# Mutating a two-helix minibinder against FlgN

Our target was the FlgN protein of Christensenella hongkongensis, or possibly one domain of it: MVERLVGALDQLSALYEKMLELSTRKNECIVKSDVQAVGDIVKEEWLLLSEIGKAEEERARVVCEIDAGVVAGTENITVQNVIDAAQGEEKKRLSAVVDRLKALIDMQKKLNAESRALIELQLQYVDFMINTFLKEPQVSNIYGNSGIVEETETEHKGIIDNQV

We began with this 89-residue minibinder: NEEEEELEEIEEENKEIEEGIEKLDKKYEKMKKLRKEIKKKIKKSGDDKKSKKILILLYLVPYYIHALFALEPPLFLNRRADRLSKWLQ

Folding the sequences together gives this model.
């Protein structure tokens, strides 16, 4: 069981390393305003996110199997519980991969925050340009007066999404 | 139990991600068609001021949509990272 868990965590670590590289390239392309490159990277992000999901499912399945072997009164199986019960080389390998994965996750969250800040700046610039030019009567008649303002994020039912 | 609940959450998120992948190609294809239509109108309009406004919209709308699409994967990734981080403690 511990060996399967170490294997799943190693796979997650490798996938998060790939995501870090991808996110670094994404931020570079955002700064350059390379819309095509950002779009291509977003597609790669979705595919890599799917791979991470499969690896996460395997980790969770292994944890469920470990939990099935424990007394029912234990509510949470944390990695620390498994580390504390492991000994020798298995404990060292598990501790090492856990430390590595923690560091990778911290770095990924910082890159995600950077991506968000960069994208929000681009959205502010685009909103300013659209509001400046969409206040012209002829442009407003083409798109409707409220199409862009309320449909950012999850409600992007503006001019583009209405075509789906 | 909490371990089975976590697995179910992960499986549900995996479904959401597969649906997101499927929708993404469709969204990009529709944007490409809209951009082609706008380019045709610009070529037919010549140098008038309506053509300028249409050109600006042609370049701004794709930027807006790409920026919104660029925010989605990090949201899912942060959710996954938070769940995993709790377990790794």
């Amino acid at each position: 069981m511990v060996e399967r868990l170490v294997g799943a965590l190693d796979q997650l670590s490798a996938l998060y390393e790939k995501m870090l590289e991808l996110s670094t390239r994404k931020n570079e392309c955002i700064v350059k305003s390379d819309v095509q490159a950002v779009g291509d990277i977003v597609k790669e992000e979705w595919l890599l996110l799917s791979e991470i999901g499969k690896a996460e499912e395997e980790r969770a399945r292994v944890v469920c199997e470990i939990d099935a072997g424990v007394v029912a009164g234990t509510e949470n199986i944390t990695v620390q519980n498994v580390i504390d019960a492991a000994q020798g080389e298995e404990k060292k390998r598990l501790s090492a991969v856990v430390d590595r994965l923690k560091a990778l996750i911290d770095m990924q969250k910082k890159l995600n925050a950077e991506s968000r800040a960069l994208i929000e700046l681009q959205l502010q610039y685009v909103d300013f340009m659209i509001n400046t030019f969409l206040k012209e009567p002829q442009v407003s008649n083409i798109y409707g007066n409220s199409g862009i303002v309320e449909e950012t994020e999850t409600e992007h039912k503006g001019i583009i999404d209405n075509q789906v | 139990n909490e371990e089975e609940e976590e697995l179910e959450e992960i499986e549900e998120e995996n479904k959401e991600i597969e649906e997101g992948i499927e929708k993404l190609d469709k969204k990009y294809e529709k944007m490409k068609k809209l951009r082609k239509e706008i380019k045709k109108k610009i070529k037919k309009s010549g140098d008038d001021k309506k053509s300028k406004k249409i050109l600006i919209l042609l370049y701004l709308v794709p930027y807006y949509i790409h920026a919104l699409f660029a925010l989605e994967p990090p949201l899912f990734l942060n959710r996954r990272a938070d769940r995993l981080s709790k377990w790794l403690q």

The site was broad and mostly helical. The binder's first helix ran along target residues from Lys43 to Asp67, passing Trp46 and the acidic pair Glu56 and Glu57. Its second helix reached from the target's Phe133, past Leu123 and Asn112, to a hydrophobic patch around Leu5 and Leu101.

Every structure and binding effect you will meet here was computed, and none was measured. Each trial mutated the best design so far and was compared with it.

## Trial 1: Tyr28 to Pro, Phe69 to Met

The predicted outcome of Tyr28 to Pro and Phe69 to Met was a loss of target engagement. In the first helix, Tyr28 had rested against the target's Lys43, which proline hardly reached. Position 69, in the second helix, stayed marginal. Proline may also have strained its helix, though we cannot separate the two mutations. We kept the starting design.

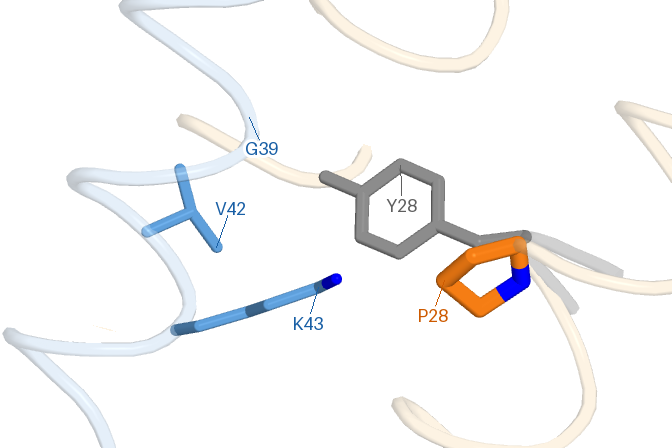
Tyr28 to Pro near target Gly39, Val42 and Lys43, with the old side chain gray, the new one orange and target residues blue. Here and below, any dashes link polar atoms that lie close in one sampled model; the discussion ignores those that don't recur across predictions.

## Trial 2: Ile10 to Arg, Glu11 to Arg, Lys27 to His

Ile10 to Arg, Glu11 to Arg and Lys27 to His severely compromised predicted affinity. You might expect arginines to suit the target's Glu56 and Glu57, but neither formed a salt bridge. Ile10 had lain against both glutamates, whereas Arg10 met only Glu57. Arg11 and His27 found no stable partner, and the binder shifted on the target. We discarded the set.

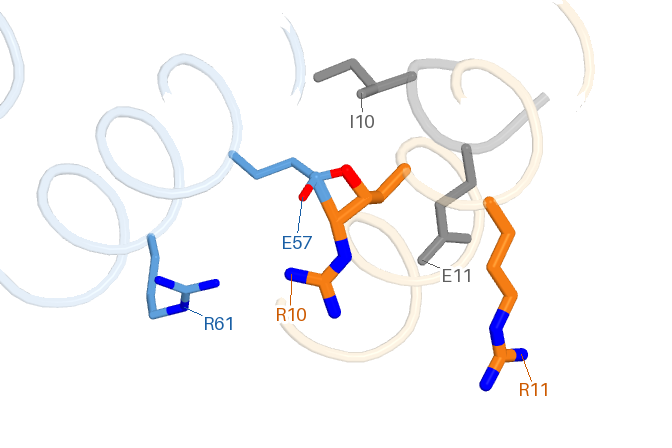
Ile10 to Arg and Glu11 to Arg near target Glu57 and Arg61, with the old binder superimposed on the new pose.

## Trial 3: Leu7 to Ile, Phe76 to Met, Ala81 to Ser

Our model suggested that Leu7 to Ile, Phe76 to Met and Ala81 to Ser left recognition essentially unaffected. Ile7 kept the target's Ala60 but exchanged Glu57 and Cys64 for Arg61. Met76 held target Leu49 and released Trp46, while Ser81 traded packing against target Lys109 for a hydrogen bond to Tyr16. These exchanges may have balanced out, and none was retained.

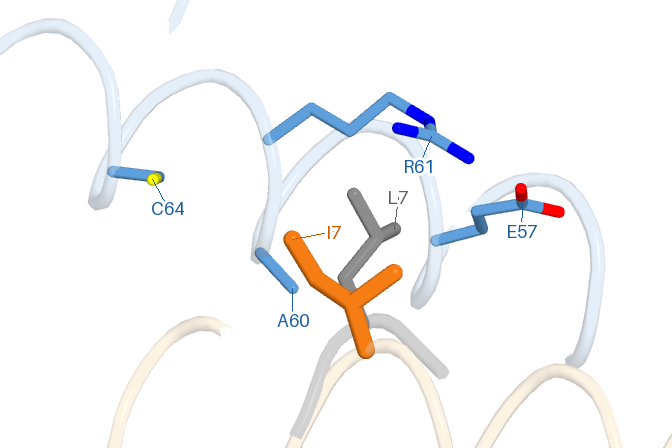
Leu7 to Ile beside target Glu57, Ala60, Arg61 and Cys64.

## Trial 4: Glu18 to Gln, Ile65 to Gln

Glu18 to Gln with Ile65 to Gln brought no appreciable change in modelled engagement. Position 18 lost its hydrogen bond to the target's Ser50, and position 65 its faint contact with target Ile160. Neither interaction seemed essential, and we stayed with the starting design.

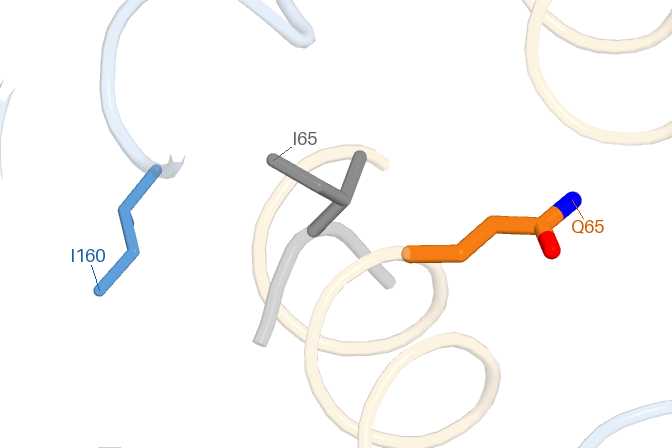
Ile65 to Gln near target Ile160.

## Trial 5: Ile10 to Lys, His66 to Ala

The Ile10 to Lys and His66 to Ala mutations sharply reduced predicted affinity. Lys10 touched the target's Glu56 but lost Glu57, with no salt bridge to either. Ala66 scarcely reached target Val35, where histidine had packed. Together with trial 2, this hinted that position 10 favored a branched hydrophobe over a long cation, although both trials included other mutations. We dropped the pair.

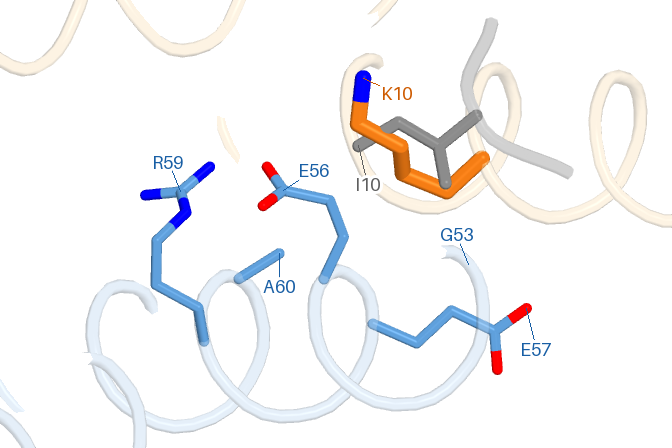
Ile10 to Lys near target Gly53, Glu56, Glu57, Arg59 and Ala60.

## Trial 6: Leu57 to Ile, Trp87 to Phe

In our model, Leu57 to Ile and Trp87 to Phe made little difference to recognition. Ile57 kept the target's Leu134 and gained Phe133, leaving Val139 and Tyr143. Near the binder's end, Phe87 still lay against target Leu5, Arg59, Val63 and Val79. It lost target Leu9 and tryptophan's hydrogen bond to the Ile77 backbone, but made a backbone hydrogen bond with Val79. The smaller ring seemed an adequate substitute, though neither mutation went forward.

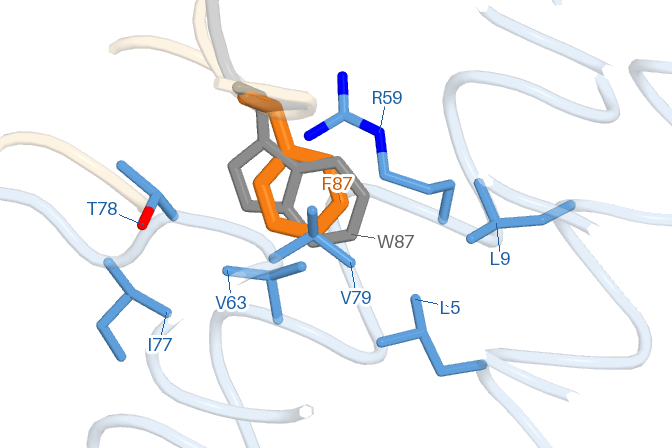
Trp87 to Phe among target Leu5, Leu9, Arg59, Val63, Ile77, Thr78 and Val79.

## Trial 7: Glu18 to Met, Ile21 to Lys, Leu77 to Phe

For Glu18 to Met, Ile21 to Lys and Leu77 to Phe, the computed outcome was poorer engagement. Met18 lost the hydrogen bond to the target's Ser50, a loss tolerated in trial 4. Lys21 brought a charge beside target Trp46 and Leu47. Phe77 kept target Tyr16, Leu49 and Gln108 but lost Met19. The charge or the rigid ring could have been responsible, and we left all three behind.

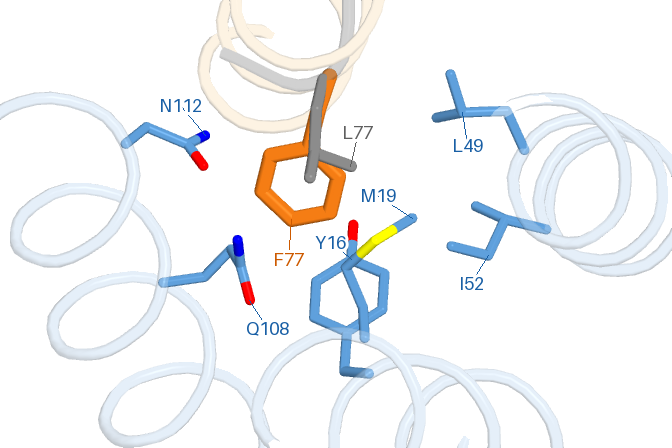
Leu77 to Phe among target Tyr16, Met19, Leu49, Ile52, Gln108 and Asn112.

## Trial 8: Glu11 to Gln, Tyr28 to Glu, Phe76 to Tyr

Glu11 to Gln, Tyr28 to Glu and Phe76 to Tyr largely spared predicted affinity. Gln11 replaced a like-charge approach to the target's Glu57 with a hydrogen bond. Glu28 formed a salt bridge with target Lys43, but sat near the similarly charged Asp40. Tyr76 covered target Trp46 and Leu49 just as phenylalanine had. The new polar pairings brought no net benefit, so the starting design stood.

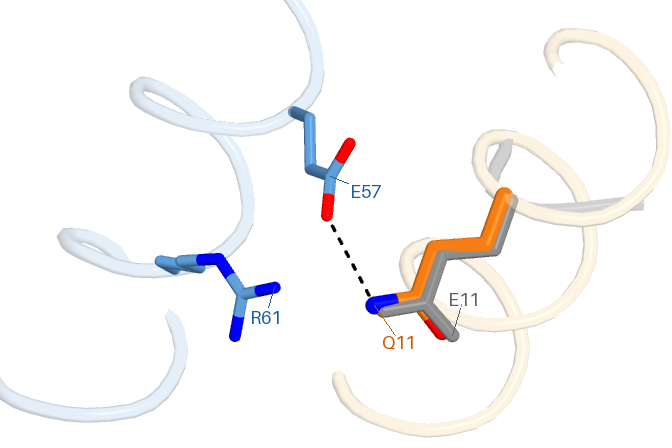
Glu11 to Gln beside target Glu57 and Arg61.

## Trial 9: Glu3 to Met, Ala67 to Asn

Our model indicated that Glu3 to Met and Ala67 to Asn scarcely affected recognition. Met3 removed a negative charge near the target's Asp67, but surrendered a hydrogen bond to the Ile77 backbone and packed only against Val63. The binder's Asn67 added target Ile119 to its contact with Leu123. Relieving the repulsion may have offset the lost contacts. We kept neither mutation.

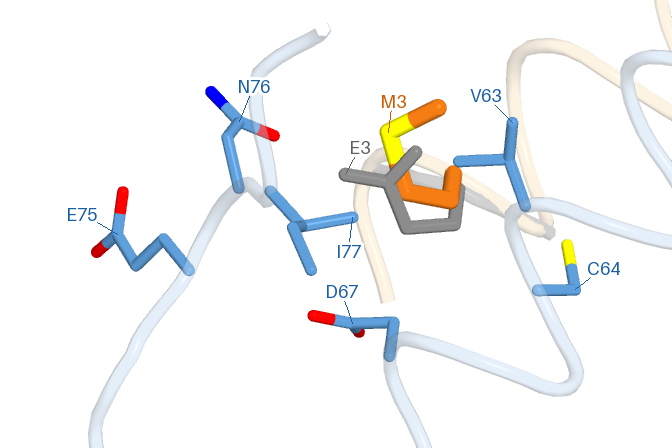
Glu3 to Met near target Val63, Cys64, Asp67, Asn76 and Ile77.

## Trial 10: Tyr64 to Lys, Phe69 to Tyr, Pro74 to Leu

The predicted outcome of Tyr64 to Lys, Phe69 to Tyr and Pro74 to Leu was improved engagement. All three sat in the second helix. Lys64 gave up the target's Leu123 and Thr152, kept Val126 and formed a salt bridge with Asp127. Tyr69 remained marginal. Leu74 extended proline's contact with target Asn112 to Ser115 and Arg116, and restored a backbone amide that could support the helix. Either the charge pair or the wider packing might explain the gain. This became the best design so far.

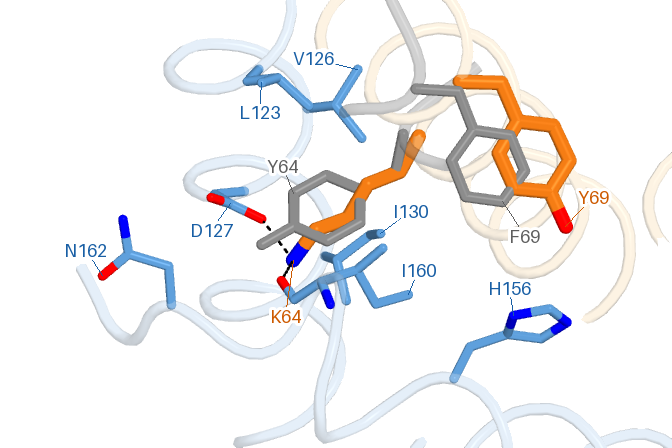
Tyr64 to Lys and Phe69 to Tyr, with target Leu123, Val126, Asp127, Ile130, His156 and Ile160.

## Trial 11: Gly20 to Ser, Leu77 to Met

The Gly20 to Ser and Leu77 to Met mutations badly compromised predicted affinity. Ser20 pressed against the target's Trp46, which glycine had only grazed. Met77 kept target Met19, Leu49 and Asn112 and added Glu45. These added contacts did not explain the loss, although the binder's Leu7 and Glu11 lost contacts farther away. Crowding at position 20 was one possibility. We kept the trial 10 design.

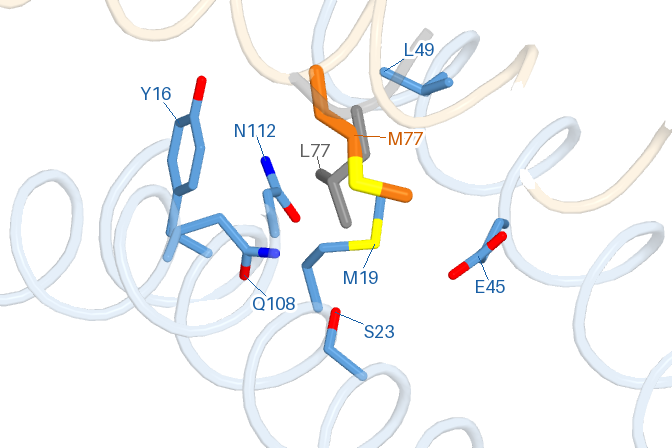
Leu77 to Met among target Tyr16, Met19, Glu45, Leu49, Gln108 and Asn112.

## Trial 12: Glu3 to Leu, Lys64 to Tyr

Our model suggested that Glu3 to Leu and Lys64 to Tyr hindered recognition. Leu3 lost the hydrogen bond to the target's Ile77 backbone. The restored Tyr64 regained target Leu123 and Thr152 and hydrogen-bonded to His156, but sacrificed the Asp127 salt bridge. Since Met3 had been tolerated, suspicion fell on that salt bridge, though leucine was not tested alone. Glu3 and Lys64 stayed.

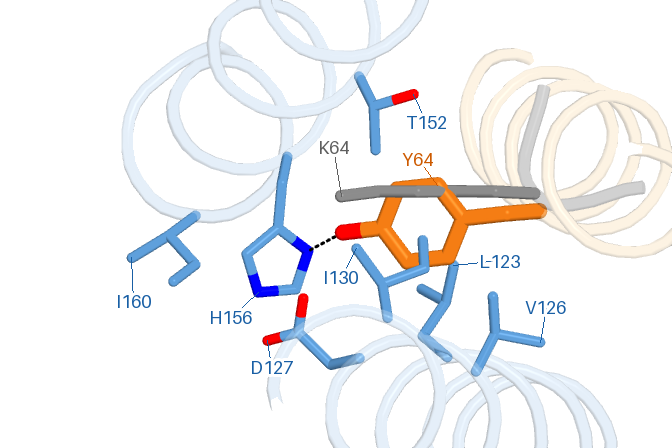
Lys64 to Tyr near target Leu123, Val126, Asp127, Thr152 and His156.

## Trial 13: Asn14 to Lys, Gly20 to Phe, Ile21 to Val

Asn14 to Lys, Gly20 to Phe and Ile21 to Val produced a large loss in modelled engagement. Asn14 had hydrogen-bonded to the target's Gly53 backbone and to Glu57, whereas lysine offered only a salt bridge to Glu57. Phe20 leaned on target Trp46, and the shorter Val21 lost target Leu47. Enlarging Gly20 had again accompanied a steep decline, consistent with crowding, but the other mutations were plausible causes too. We kept none.

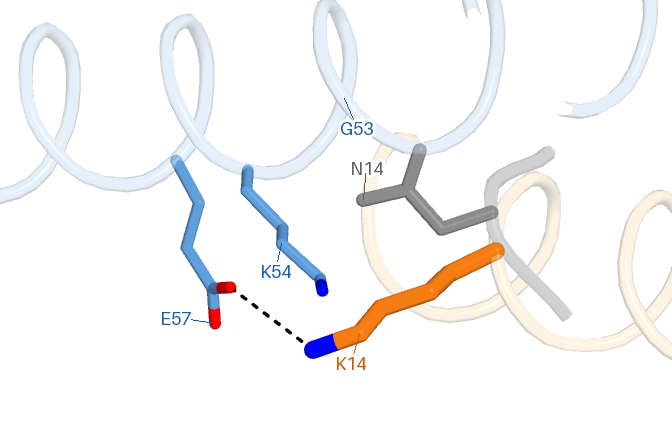
Asn14 to Lys beside target Gly53, Lys54 and Glu57.

## Trial 14: Pro73 to Leu, Phe76 to Tyr

The Pro73 to Leu and Phe76 to Tyr mutations boosted predicted affinity. Leu73 kept the target's Glu45 and Trp46 and reached Leu49. Tyr76 also met target Leu49, where phenylalanine in this design had touched only Trp46. Elsewhere, binder Asp25 and Lys27 gained salt bridges to target Lys43 and Glu151, respectively. Fuller hydrophobic cover and the removal of another helical proline probably helped. Tyr76 had been part of a neutral set in trial 8, which hinted at Leu73 without isolating it. We carried both forward.

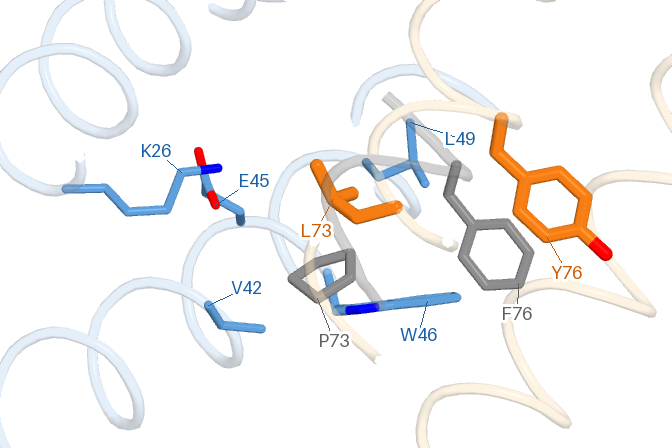
Pro73 to Leu and Phe76 to Tyr near target Lys26, Val42, Glu45, Trp46 and Leu49.

## Trial 15: Glu3 to Asp, Ala81 to Met

According to our model, Glu3 to Asp and Ala81 to Met left recognition about the same. Asp3 preserved both the hydrogen bond to the target's Ile77 backbone and the like charge near Asp67. Met81 reached beyond target Lys109 to Tyr16, Ile105 and Gln108, but binder Leu77 and Asn78 lost their packing against target Asn112, perhaps cancelling the gain. We stayed with the trial 14 design.

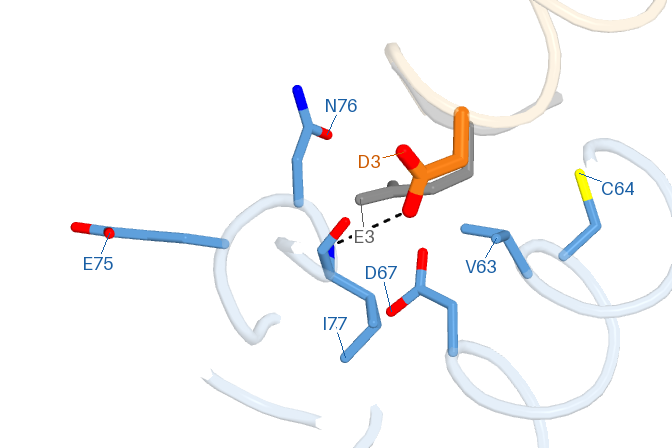
Glu3 to Asp near target Val63, Cys64, Asp67, Asn76 and Ile77.

## Trial 16: Glu3 to Asp, Ile54 to Ala, Trp87 to Phe

The computed outcome of Glu3 to Asp, Ile54 to Ala and Trp87 to Phe was no real change in engagement. Asp3 added a hydrogen bond to the target's Asn76, and Phe87 behaved as in trial 6. Ala54 shed its packing against target Gln138, Val139, Ile142 and Tyr143, keeping its backbone hydrogen bond to Tyr143. That packing seemed dispensable in this combination, but we adopted none of the mutations.

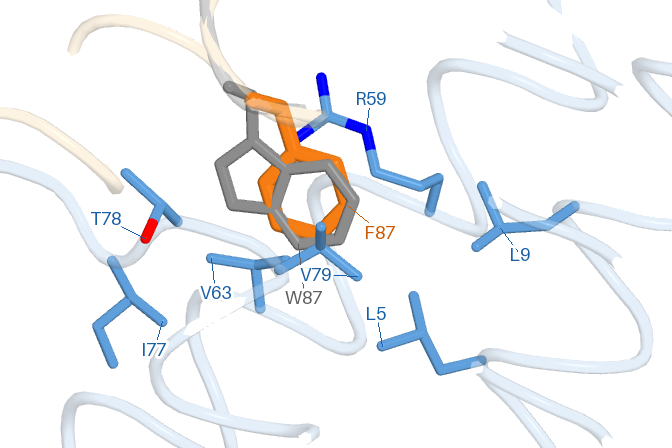
Trp87 to Phe with target Leu5, Leu9, Arg59, Val63, Ile77, Thr78 and Val79.

## Trial 17: His66 to Gln, Tyr69 to Leu, Leu71 to Tyr

His66 to Gln, Tyr69 to Leu and Leu71 to Tyr weakened predicted affinity. Gln66 exchanged packing against the target's Val35 for a hydrogen bond to its backbone. Leu69 lost tyrosine's packing against target Trp46. Tyr71 kept target Ile119 and added hydrogen bonds to Arg116 and Glu120, while binder Lys27 lost its bonds to target Glu151. The new polar contacts apparently could not repay these losses, and we set the mutations aside.

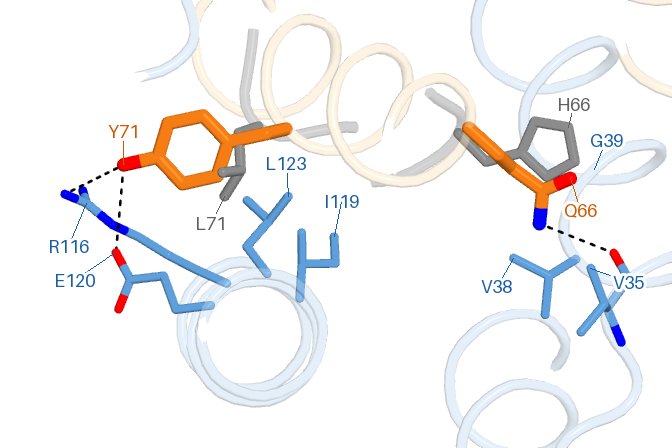
Leu71 to Tyr and His66 to Gln, with target Val35, Gly39, Arg116, Ile119 and Glu120.

## The resulting design and what FlgN favored

The best design overall came from trial 14: NEEEEELEEIEEENKEIEEGIEKLDKKYEKMKKLRKEIKKKIKKSGDDKKSKKILILLYLVPYKIHALYALELLLYLNRRADRLSKWLQ

It carried Tyr64 to Lys, Phe69 to Tyr, Pro73 to Leu, Pro74 to Leu and Phe76 to Tyr, all in the second helix. Its predicted binding was far better than the starting design's, and its interface was modelled with confidence.

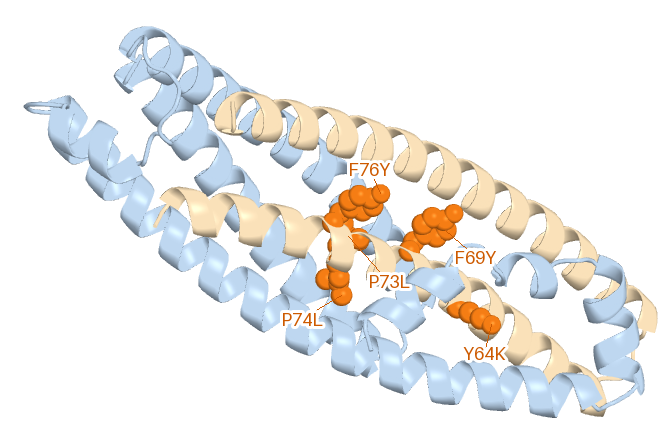
The whole final complex, with the target pale blue, the binder pale orange and side chains that differ from the start as orange spheres.

So what did this target want? With the caution that mutations always came in groups, the predictions favored hydrophobic and aromatic cover around the target's Trp46 and Leu49, supplied by binder Ile17, Ile21, Tyr69, Leu73, Tyr76 and Leu77. They favored leucine over proline at binder positions 73 and 74, and a positive side chain at 64 facing target Asp127. Along the first helix, they favored a branched hydrophobe at 10, hydrogen-bonding asparagine at 14 and glycine at 20. The patch around target Leu5 accepted either tryptophan or phenylalanine at binder position 87, and positions 3 and 81 allowed some variety.

The predictions argued against long cations at binder position 10, proline at 28, enlarging Gly20, and replacing Ile21, His66 or Leu77. Extra contacts alone were a poor guide: the predicted gains came with the sets that replaced helical prolines and extended packing while leaving the first helix's sequence intact.